Designing a minibinder against a glyoxalase-family protein

How does a small protein grip a surface that mixes exposed backbone, oily side chains and charges? Each polar group it buries gives up water and needs a new partner. That is the problem posed by the strands of our target, a glyoxalase/bleomycin resistance protein/dioxygenase from Gammaproteobacteria.

The target: MQFNHFNLEVPADQLDKVKQFYQQVFGWREGDRPAFSRPGYWLYEGDLPILHLVQHRGGQTAAGNGALNHLAFRTSQLAAFRNTLDKLNIPYRQVILADAGISQLFFHDPTGLKLEVNGPAL

The starting binder, 65 residues long: DLVLSPAERAESRRHLRAFERLGITVISHDPKNPEFSSDELRWDAGAAAEFMPPERAAELMRAVQ

In silico complex, binder last:
């Protein structure tokens, strides 16, 4: 079984901001999307539409993520990723696990979703 | 912005001391939130436990309880 995508429903006035965040931070690119009734974007990592952004239909923003605490991604280029967060003035926390040779970077997207990127220790 | 009571700050400091003893360093790159809540540190511990031997992970999780 392989991970395929995650889906974010965001208010109409946040849709472009969330798209730009994932484009700038993760380098994902907008690509082809089926003609759905709700406005949105598919963002691609290579050939995989790993993120589906959809305009929220309801009159409320999401008040949290339910049982979901965060999503985590692995990179072999953790130093470059940290430099991207620094350049974009995105607040983050760094956890260094010296014995494991791993570092973790925790931050949030514009919707408040907690994200982790981890890799070889910095 | 995160604001901690004296009791909450004391609990967070206990968690951070446990992290140090177990070879874990936590650094804030958020000028508006230079401190860490104990809830955040418990979540950090849970995420870190994946990369630790089981005995050390159990010690960490007990320490942040």
């Amino acid at each position: 079984m392989q991970f395929n995508h995650f889906n974010l429903e965001v208010p109409a006035d946040q849709l472009d901001k969330v798209k730009q965040f994932y484009q700038q931070v993760f380098g994902w690119r907008e690509g082809d999307r089926p003609a759905f009734s709700r406005p949105g974007y598919w963002l691609y990592e290579g050939d995989l539409p790993i993120l589906h952004l959809v305009q929220h239909r309801g009159g409320q923003t999401a008040a949290g993520n339910g049982a979901l605490n965060h999503l985590a991604f692995r990179t072999s280029q953790l130093a470059a990723f940290r430099n991207t967060l620094d350049k974009l003035n995105i607040p983050y926390r760094q956890v260094i696990l010296a014995d494991a040779g791993i570092s973790q970077l925790f931050f949030h997207d514009p919707t408040g979703l907690k994200l982790e990127v981890n890799g070889p220790a910095l | 912005d995160l604001v901690l009571s004296p009791a909450e700050r004391a609990e967070s400091r206990r968690h951070l001391r446990a992290f140090e003893r177990l070879g874990i360093t936590v650094i804030s790159h958020d000028p508006k939130n230079p401190e860490f809540s104990s809830d955040e540190l418990r979540w950090d511990a849970g995420a870190a436990a994946e990369f630790m031997p089981p005995e050390r992970a159990a010690e960490l999780m007990r320490a942040v309880q």

All structures and binding effects here are computed, not measured. The binder pairs a strand with target Tyr92, Gln94 and Ile96, and lays its second helix alongside. Each variant is made from the best design so far. Mutated residues are always the binder's, and the partners they touch are the target's.

Gly23 bonds to the backbone of target Ala98, His29 bonds and packs with Tyr92, and Glu40 pairs with Arg93. Which is predicted to bind more strongly, G23I+H29V+E40Y or the start?

Result: The start, by far. The variant cannot be placed reliably, so its contacts are unknown, though valine and tyrosine give up a hydrogen-bonding ring and a charge.

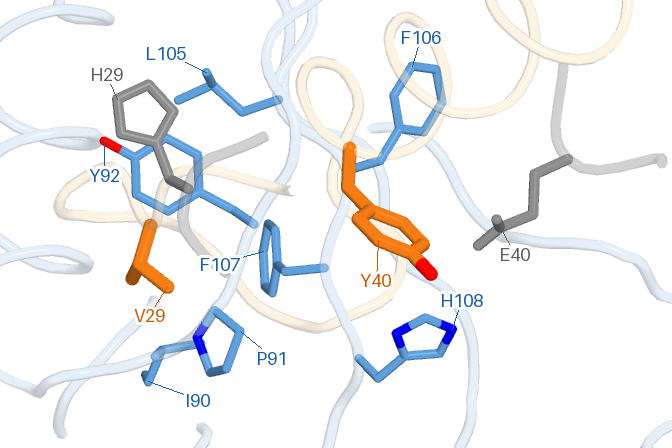
H29V+E40Y on the earlier pose near target Tyr92 and Phe106, with old side chains gray, new ones orange and target residues blue. Throughout, dashed lines are the polar contacts of just the one model drawn; the discussion ignores those that don't recur across predictions.

Glu40 forms a salt bridge with target Arg93, Leu41 grazes that arginine, and Trp43 rests against Asn69. Does E40V+L41R+W43F cost us anything?

Result: Yes, predicted binding falls, with no dependable pose. Removing an acid and adding a base near Arg93 may be unfavorable.

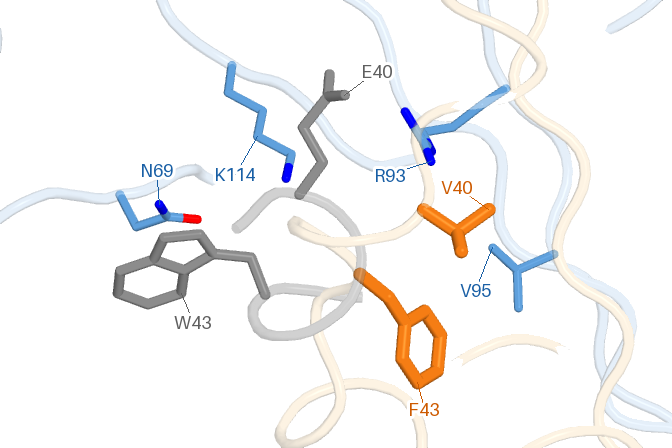
W43F+E40V on the earlier pose, near target Asn69 and Arg93.

Gly23 bonds to target Ala98, Val26 meets Val95, and Phe51 covers Leu97, Ile102 and Gln104. Does the binder attach better after G23D+V26F+F51M?

Result: No, it is predicted to attach far less well. No trustworthy structure emerges, but both reshaped hydrophobic side chains could fit poorly.

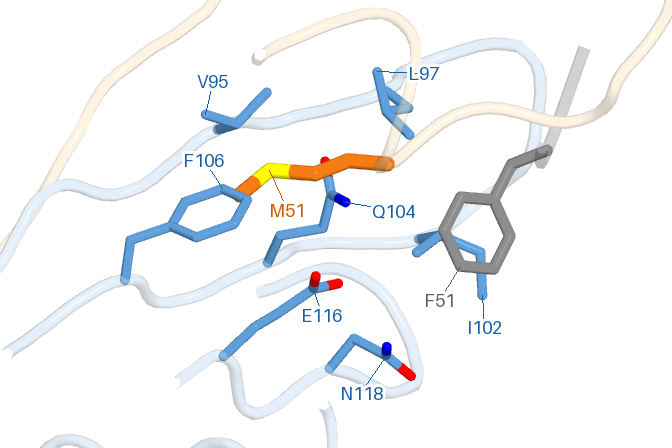
F51M on the earlier pose, near target Leu97, Ile102 and Gln104.

In the binder's loops, Gly23 meets target Ala98, Asp30 touches Pro91, and Phe36 lies against Arg93. Does G23L+D30V+F36K gain or lose affinity?

Result: It loses much of its predicted affinity. Its placement is uncertain, though lysine might repel Arg93.

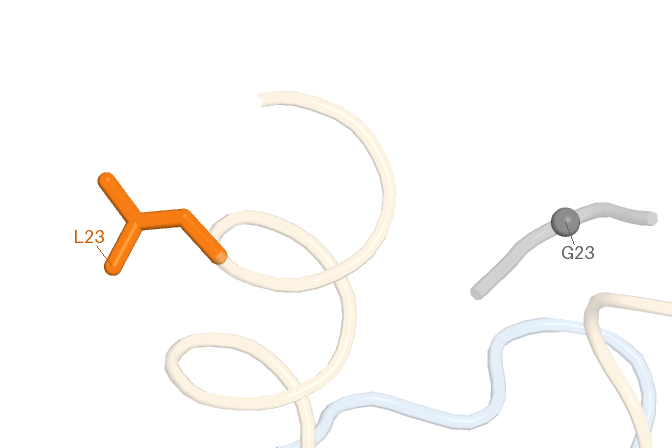
G23L on the earlier pose, with no target residue close enough to draw.

Thr25 pairs with target Ile96, while Asp30 and Phe36 touch Pro91 and Arg93. T25M+D30I+F36W: keep or toss?

Result: Toss; modelled binding worsens sharply, leaving no reliable contacts. Threonine favors strands, so replacing it may loosen the pairing.

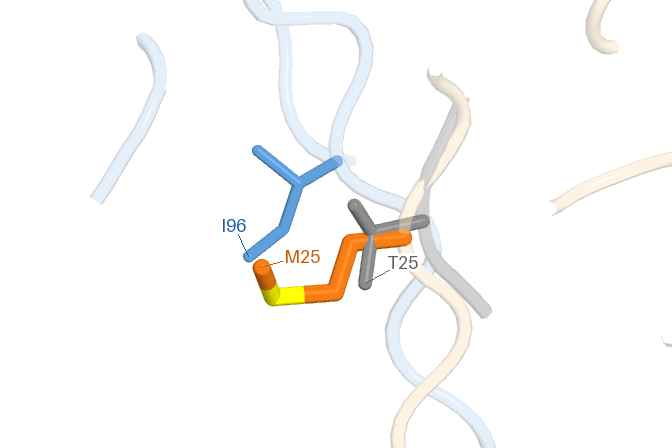
T25M beside target Ile96.

Ile24 leans on target Leu97, Asp44 pairs with Arg93, and Arg56 with Asp99. Is I24D+D44M+R56Y a downgrade?

Result: Yes, a large predicted one, without a settled pose. A charge arrives beside oily Leu97 and both salt bridges go, but we cannot separate these effects.

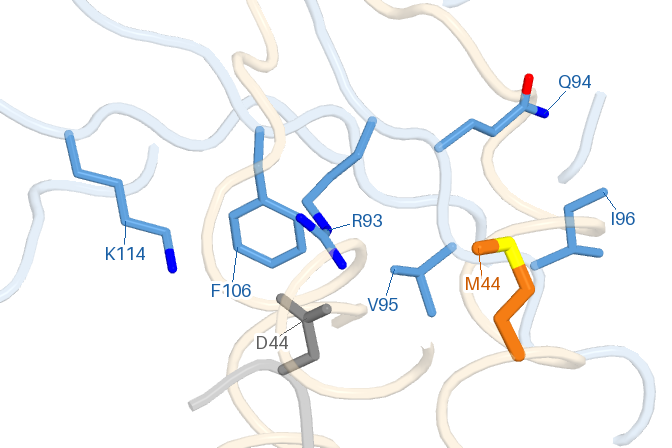
D44M on the earlier pose, near target Arg93, Val95 and Phe106.

Asp30 touches target Pro91, Leu41 brushes Arg93, and Ala47 sits against Phe106. How does D30Y+L41Q+A47Q rank against the start?

Result: The start is predicted to bind more strongly. Glutamine may crowd the space that alanine fills, though no dependable structure shows this.

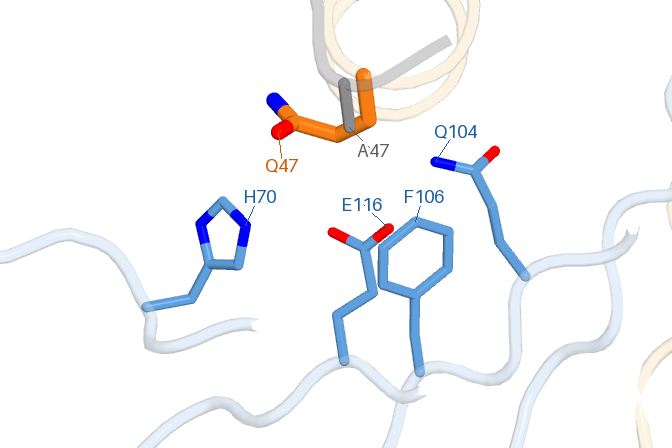
A47Q near target His70, Gln104 and Phe106.

Ile24, His29 and Phe36 contact target Leu97, Tyr92 and Arg93, respectively. Does I24Y+H29L+F36L cost us binding?

Result: Yes, a great deal in the prediction, and the pose is unresolved. One possible cause is that leucine cannot reproduce histidine's side-chain hydrogen bond.

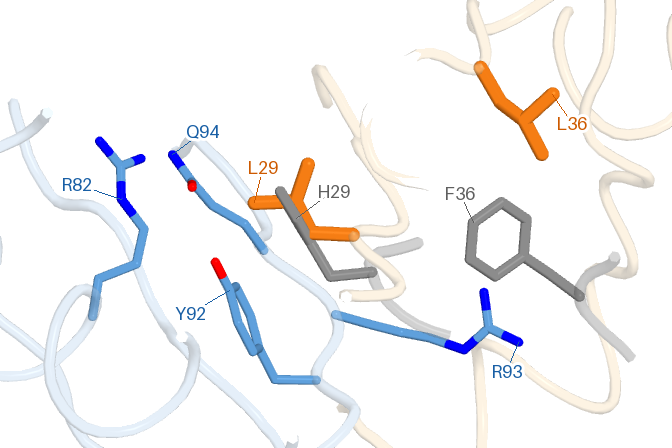
H29L+F36L near target Tyr92 and Arg93.

Thr25 lies along target Ile96, Phe36 against Arg93, and Phe51 over Leu97, Ile102 and Gln104. Does T25I+F36W+F51Y attach better?

Result: No, predicted attachment is far weaker. The larger aromatic side chains may fit badly, but we have no credible pose to check.

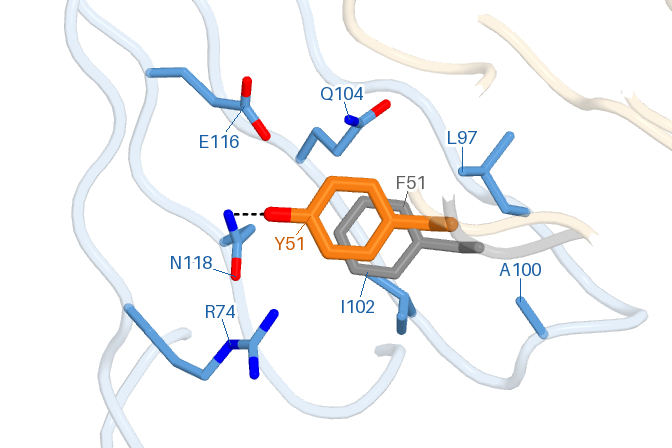
F51Y near target Leu97, Ile102 and Gln104.

Phe36 and, faintly, Leu41 touch target Arg93, while Ala47 meets Phe106. Does F36D+L41Y+A47S gain or lose affinity?

Result: It loses predicted affinity. Asp36 forms a salt bridge with Arg93, Ser47 adds a hydrogen bond to His70, and binder Glu40 and Asp44 pair with target Lys114. Tyr41 finds no lasting partner, and binder Gly23 loses its backbone bond. Perhaps the new polar contacts fail to repay the cost of shedding water.

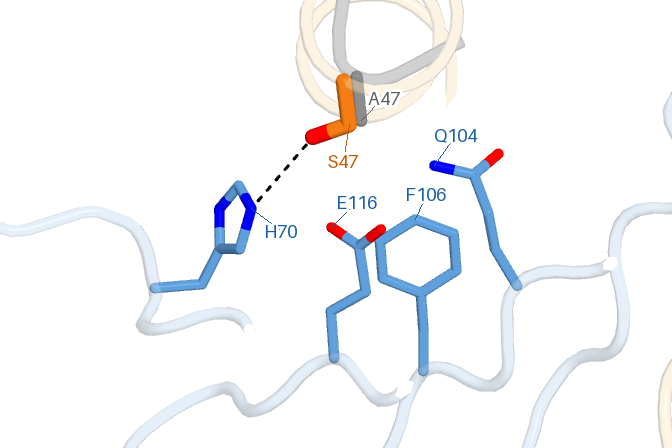
A47S near target His70 and Phe106.

Asp30 rests on target Pro91, Phe36 on Arg93, and Phe51 on the patch around Leu97. D30I+F36Y+F51T: keep or toss?

Result: Toss; computed binding is much worse. The geometry is uncertain, but threonine probably covers less of that patch than phenylalanine.

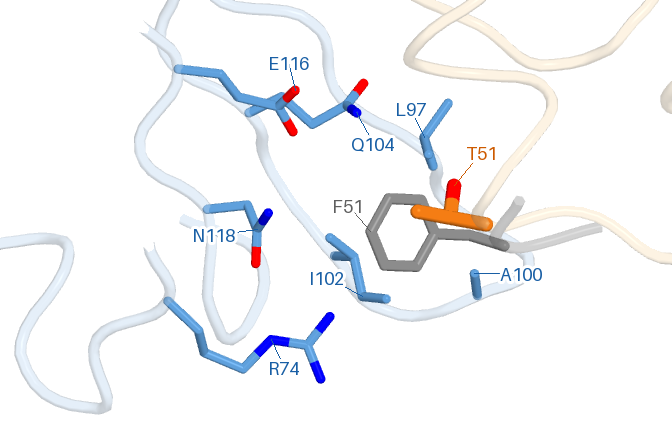
F51T near target Leu97, Ile102 and Gln104.

Leu22 skims target Asp99, Thr25 pairs with Ile96, and Ala48 nestles against Leu97. Should we consider L22A+T25S+A48E a downgrade?

Result: Yes, a severe one as modelled, with no clear placement. Glutamate plausibly brings too much bulk and charge against Leu97.

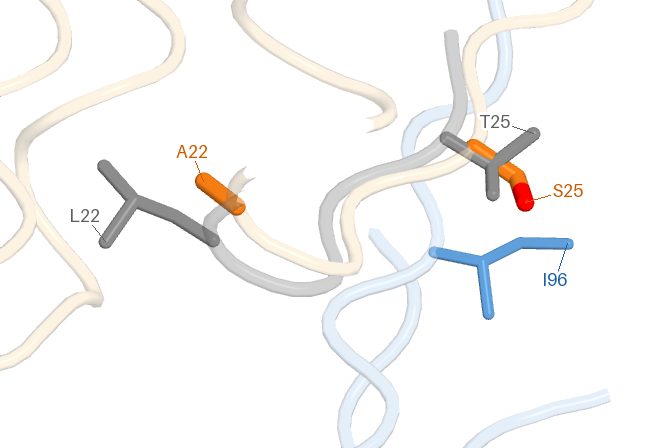
T25S+L22A, with target Ile96.

Ser28 lightly touches target Tyr92, Asp30 meets Pro91, and Arg56 pairs with Asp99. Which should bind more strongly, S28E+D30E+R56Q or the start?

Result: The start, by a wide predicted margin. The variant is more negative and gives up a salt bridge, but without a reliable pose the cause stays open.

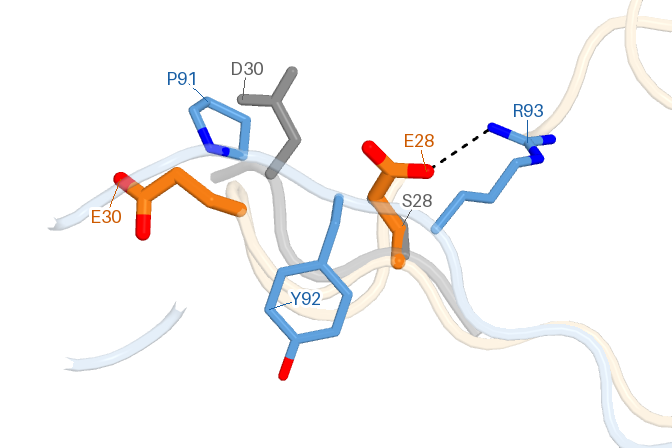
D30E+S28E near target Pro91, Tyr92 and Arg93.

Asp30 contacts target Pro91, while Phe36 presses on Arg93 and Leu41 just reaches it. Does D30E+F36M+L41F cost us anything?

Result: Yes, predicted binding drops, and the binder shifts. Glu30 pairs with Arg93, Met36 reaches target Phe21 and Pro110, and Phe41 meets Arg93, Phe106 and His108. These gains may not offset the hydrogen bonds lost by binder Gly23 and His29, or the broken Glu40 salt bridge.

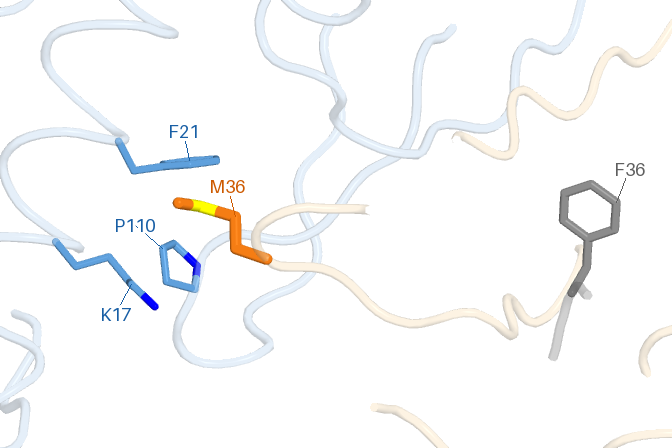
F36M near target Phe21 and Pro110, with the old binder laid onto the new pose.

Leu22 grazes target Asp99, Ile24 touches Leu97, and Phe36 touches Arg93. Does L22I+I24V+F36L attach better?

Result: No, it is expected to attach far less well, and no firm pose emerges. All three positions stay hydrophobic, suggesting that shape matters too.

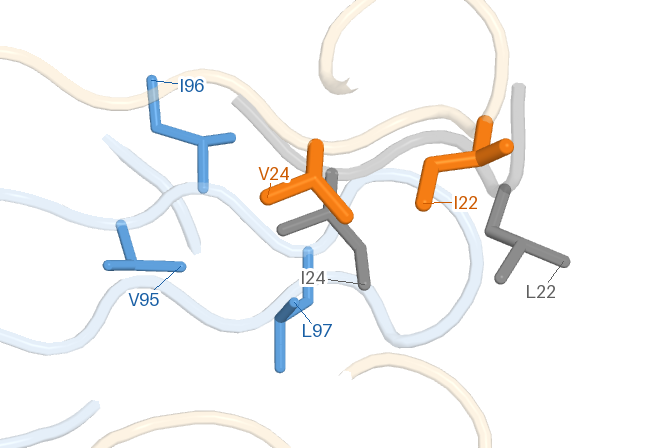
I24V+L22I near target Val95, Ile96 and Leu97.

His15 and Ala63, in the outer helices, have no regular target partner, and Leu22 only skims Asp99. Does H15Q+L22A+A63G gain or lose affinity?

Result: Predicted affinity falls steeply, and the pose becomes uncertain. Contacts do not explain this; the binder's own fold may suffer.

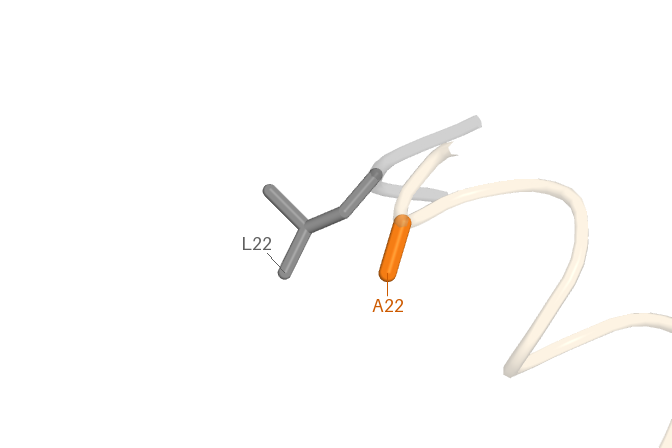
L22A, with no target residue close enough to draw.

His15 has no stable partner, Asp44 pairs with target Arg93, and Ala47 touches Phe106. H15N+D44M+A47G: keep or toss?

Result: Keep; predicted binding improves greatly, and this becomes the best design so far. Met44 spreads across Arg93, Val95 and Phe106, the Gly47 backbone bonds to Gln104, and Asn15 stays unengaged. Binder Ser28 now bonds to target Arg93, although binder Gly23, Val26 and Trp43 lose contacts.

Flexible, nonpolar methionine probably suits this largely oily patch, and glycine may let the helix approach more closely. Yet D44M also appears in an earlier losing variant, so we credit the combination.

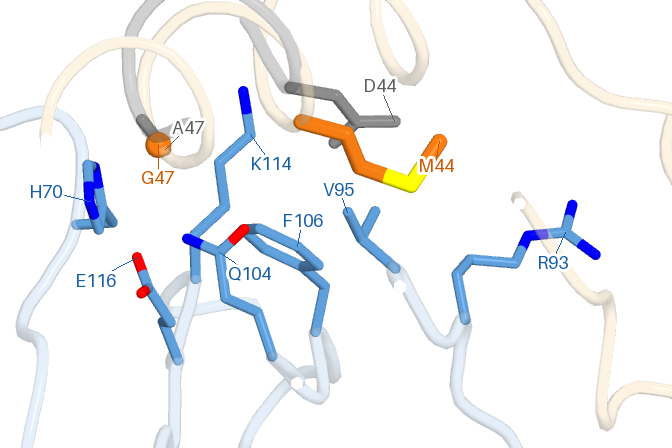
D44M+A47G near target Arg93, Val95, Gln104 and Phe106.

Ala7 and Ser12 in the first helix, and Met61 in the third, make no lasting target contact. Is adding A7E+S12E+M61L a downgrade?

Result: No, it is a predicted upgrade, and we carry it forward. The new side chains also lack steady partners, but binder Asp39 gains a salt bridge with target Lys114, and binder Trp43 reaches target Leu115. The benefit seems indirect, perhaps through helix stability or overall charge.

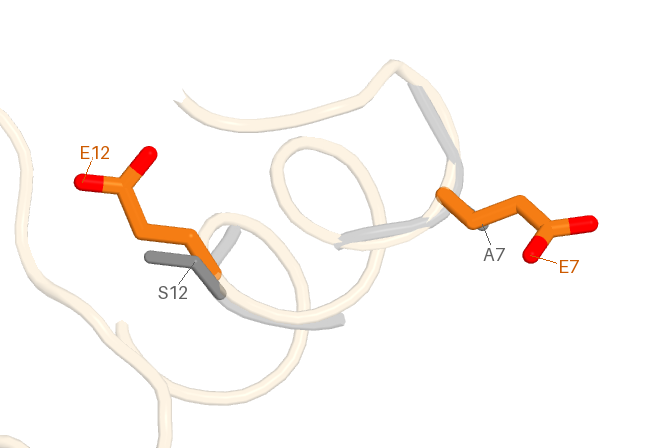
A7E+S12E, with no target residue close enough to draw.

Thr25 pairs with target Ile96, while Asn33 holds Arg93 by a backbone hydrogen bond and Glu40 by a salt bridge. How does T25W+N33Q+E40Q rank against the best design so far?

Result: Its predicted binding is far weaker, with no convincing pose. Bulk on the strand or the lost charge could be responsible.

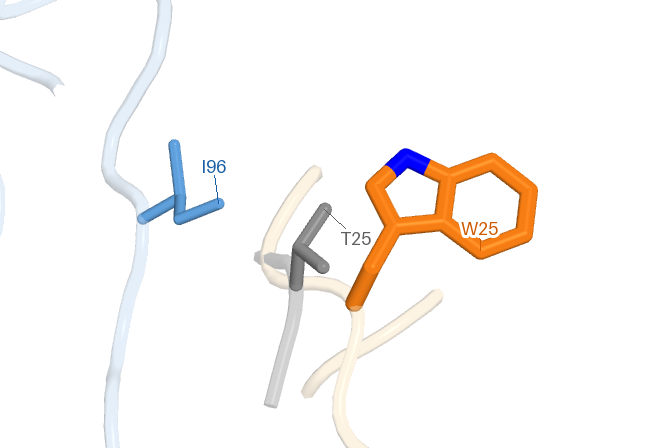
T25W on the earlier pose, beside target Ile96.

The best design overall combines H15N+D44M+A47G with A7E+S12E+M61L. It has a confidently modelled interface and is predicted to bind far better than the start.

Its sequence: DLVLSPEERAEERRNLRAFERLGITVISHDPKNPEFSSDELRWMAGGAAEFMPPERAAELLRAVQ

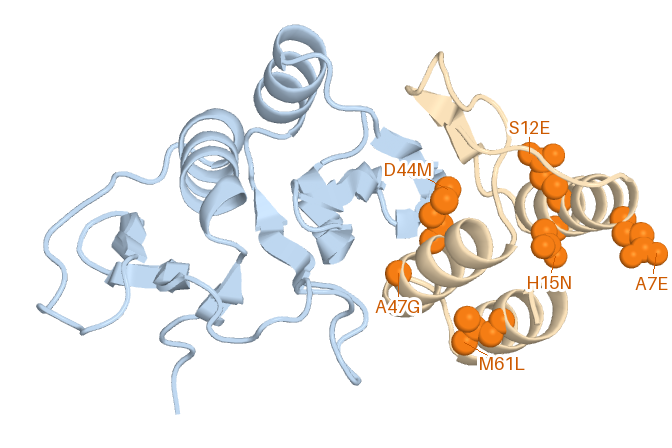
The final complex, with the target pale blue, the binder pale orange and side chains that differ from the start as orange spheres.

So what does this target want? The predictions favor a binder strand whose Thr25, Ile27 and His29 pair with the backbone of target Ile96, Gln94 and Tyr92. They favor nonpolar cover beside it: binder Ile24, Ala48 and Phe51 around target Leu97, and binder Trp43 and Met44 over target Phe106, together with tiny Gly47. Binder Ser28, aromatic Phe36 and acidic Glu40 surround target Arg93, while binder Asp39 balances target Lys114.

They disfavor combinations that put charge beside target Leu97, replace binder Thr25, His29, Phe36 or Phe51, neutralize position 40, or enlarge position 47. Because every variant changes three residues at once, each of these preferences remains an inference.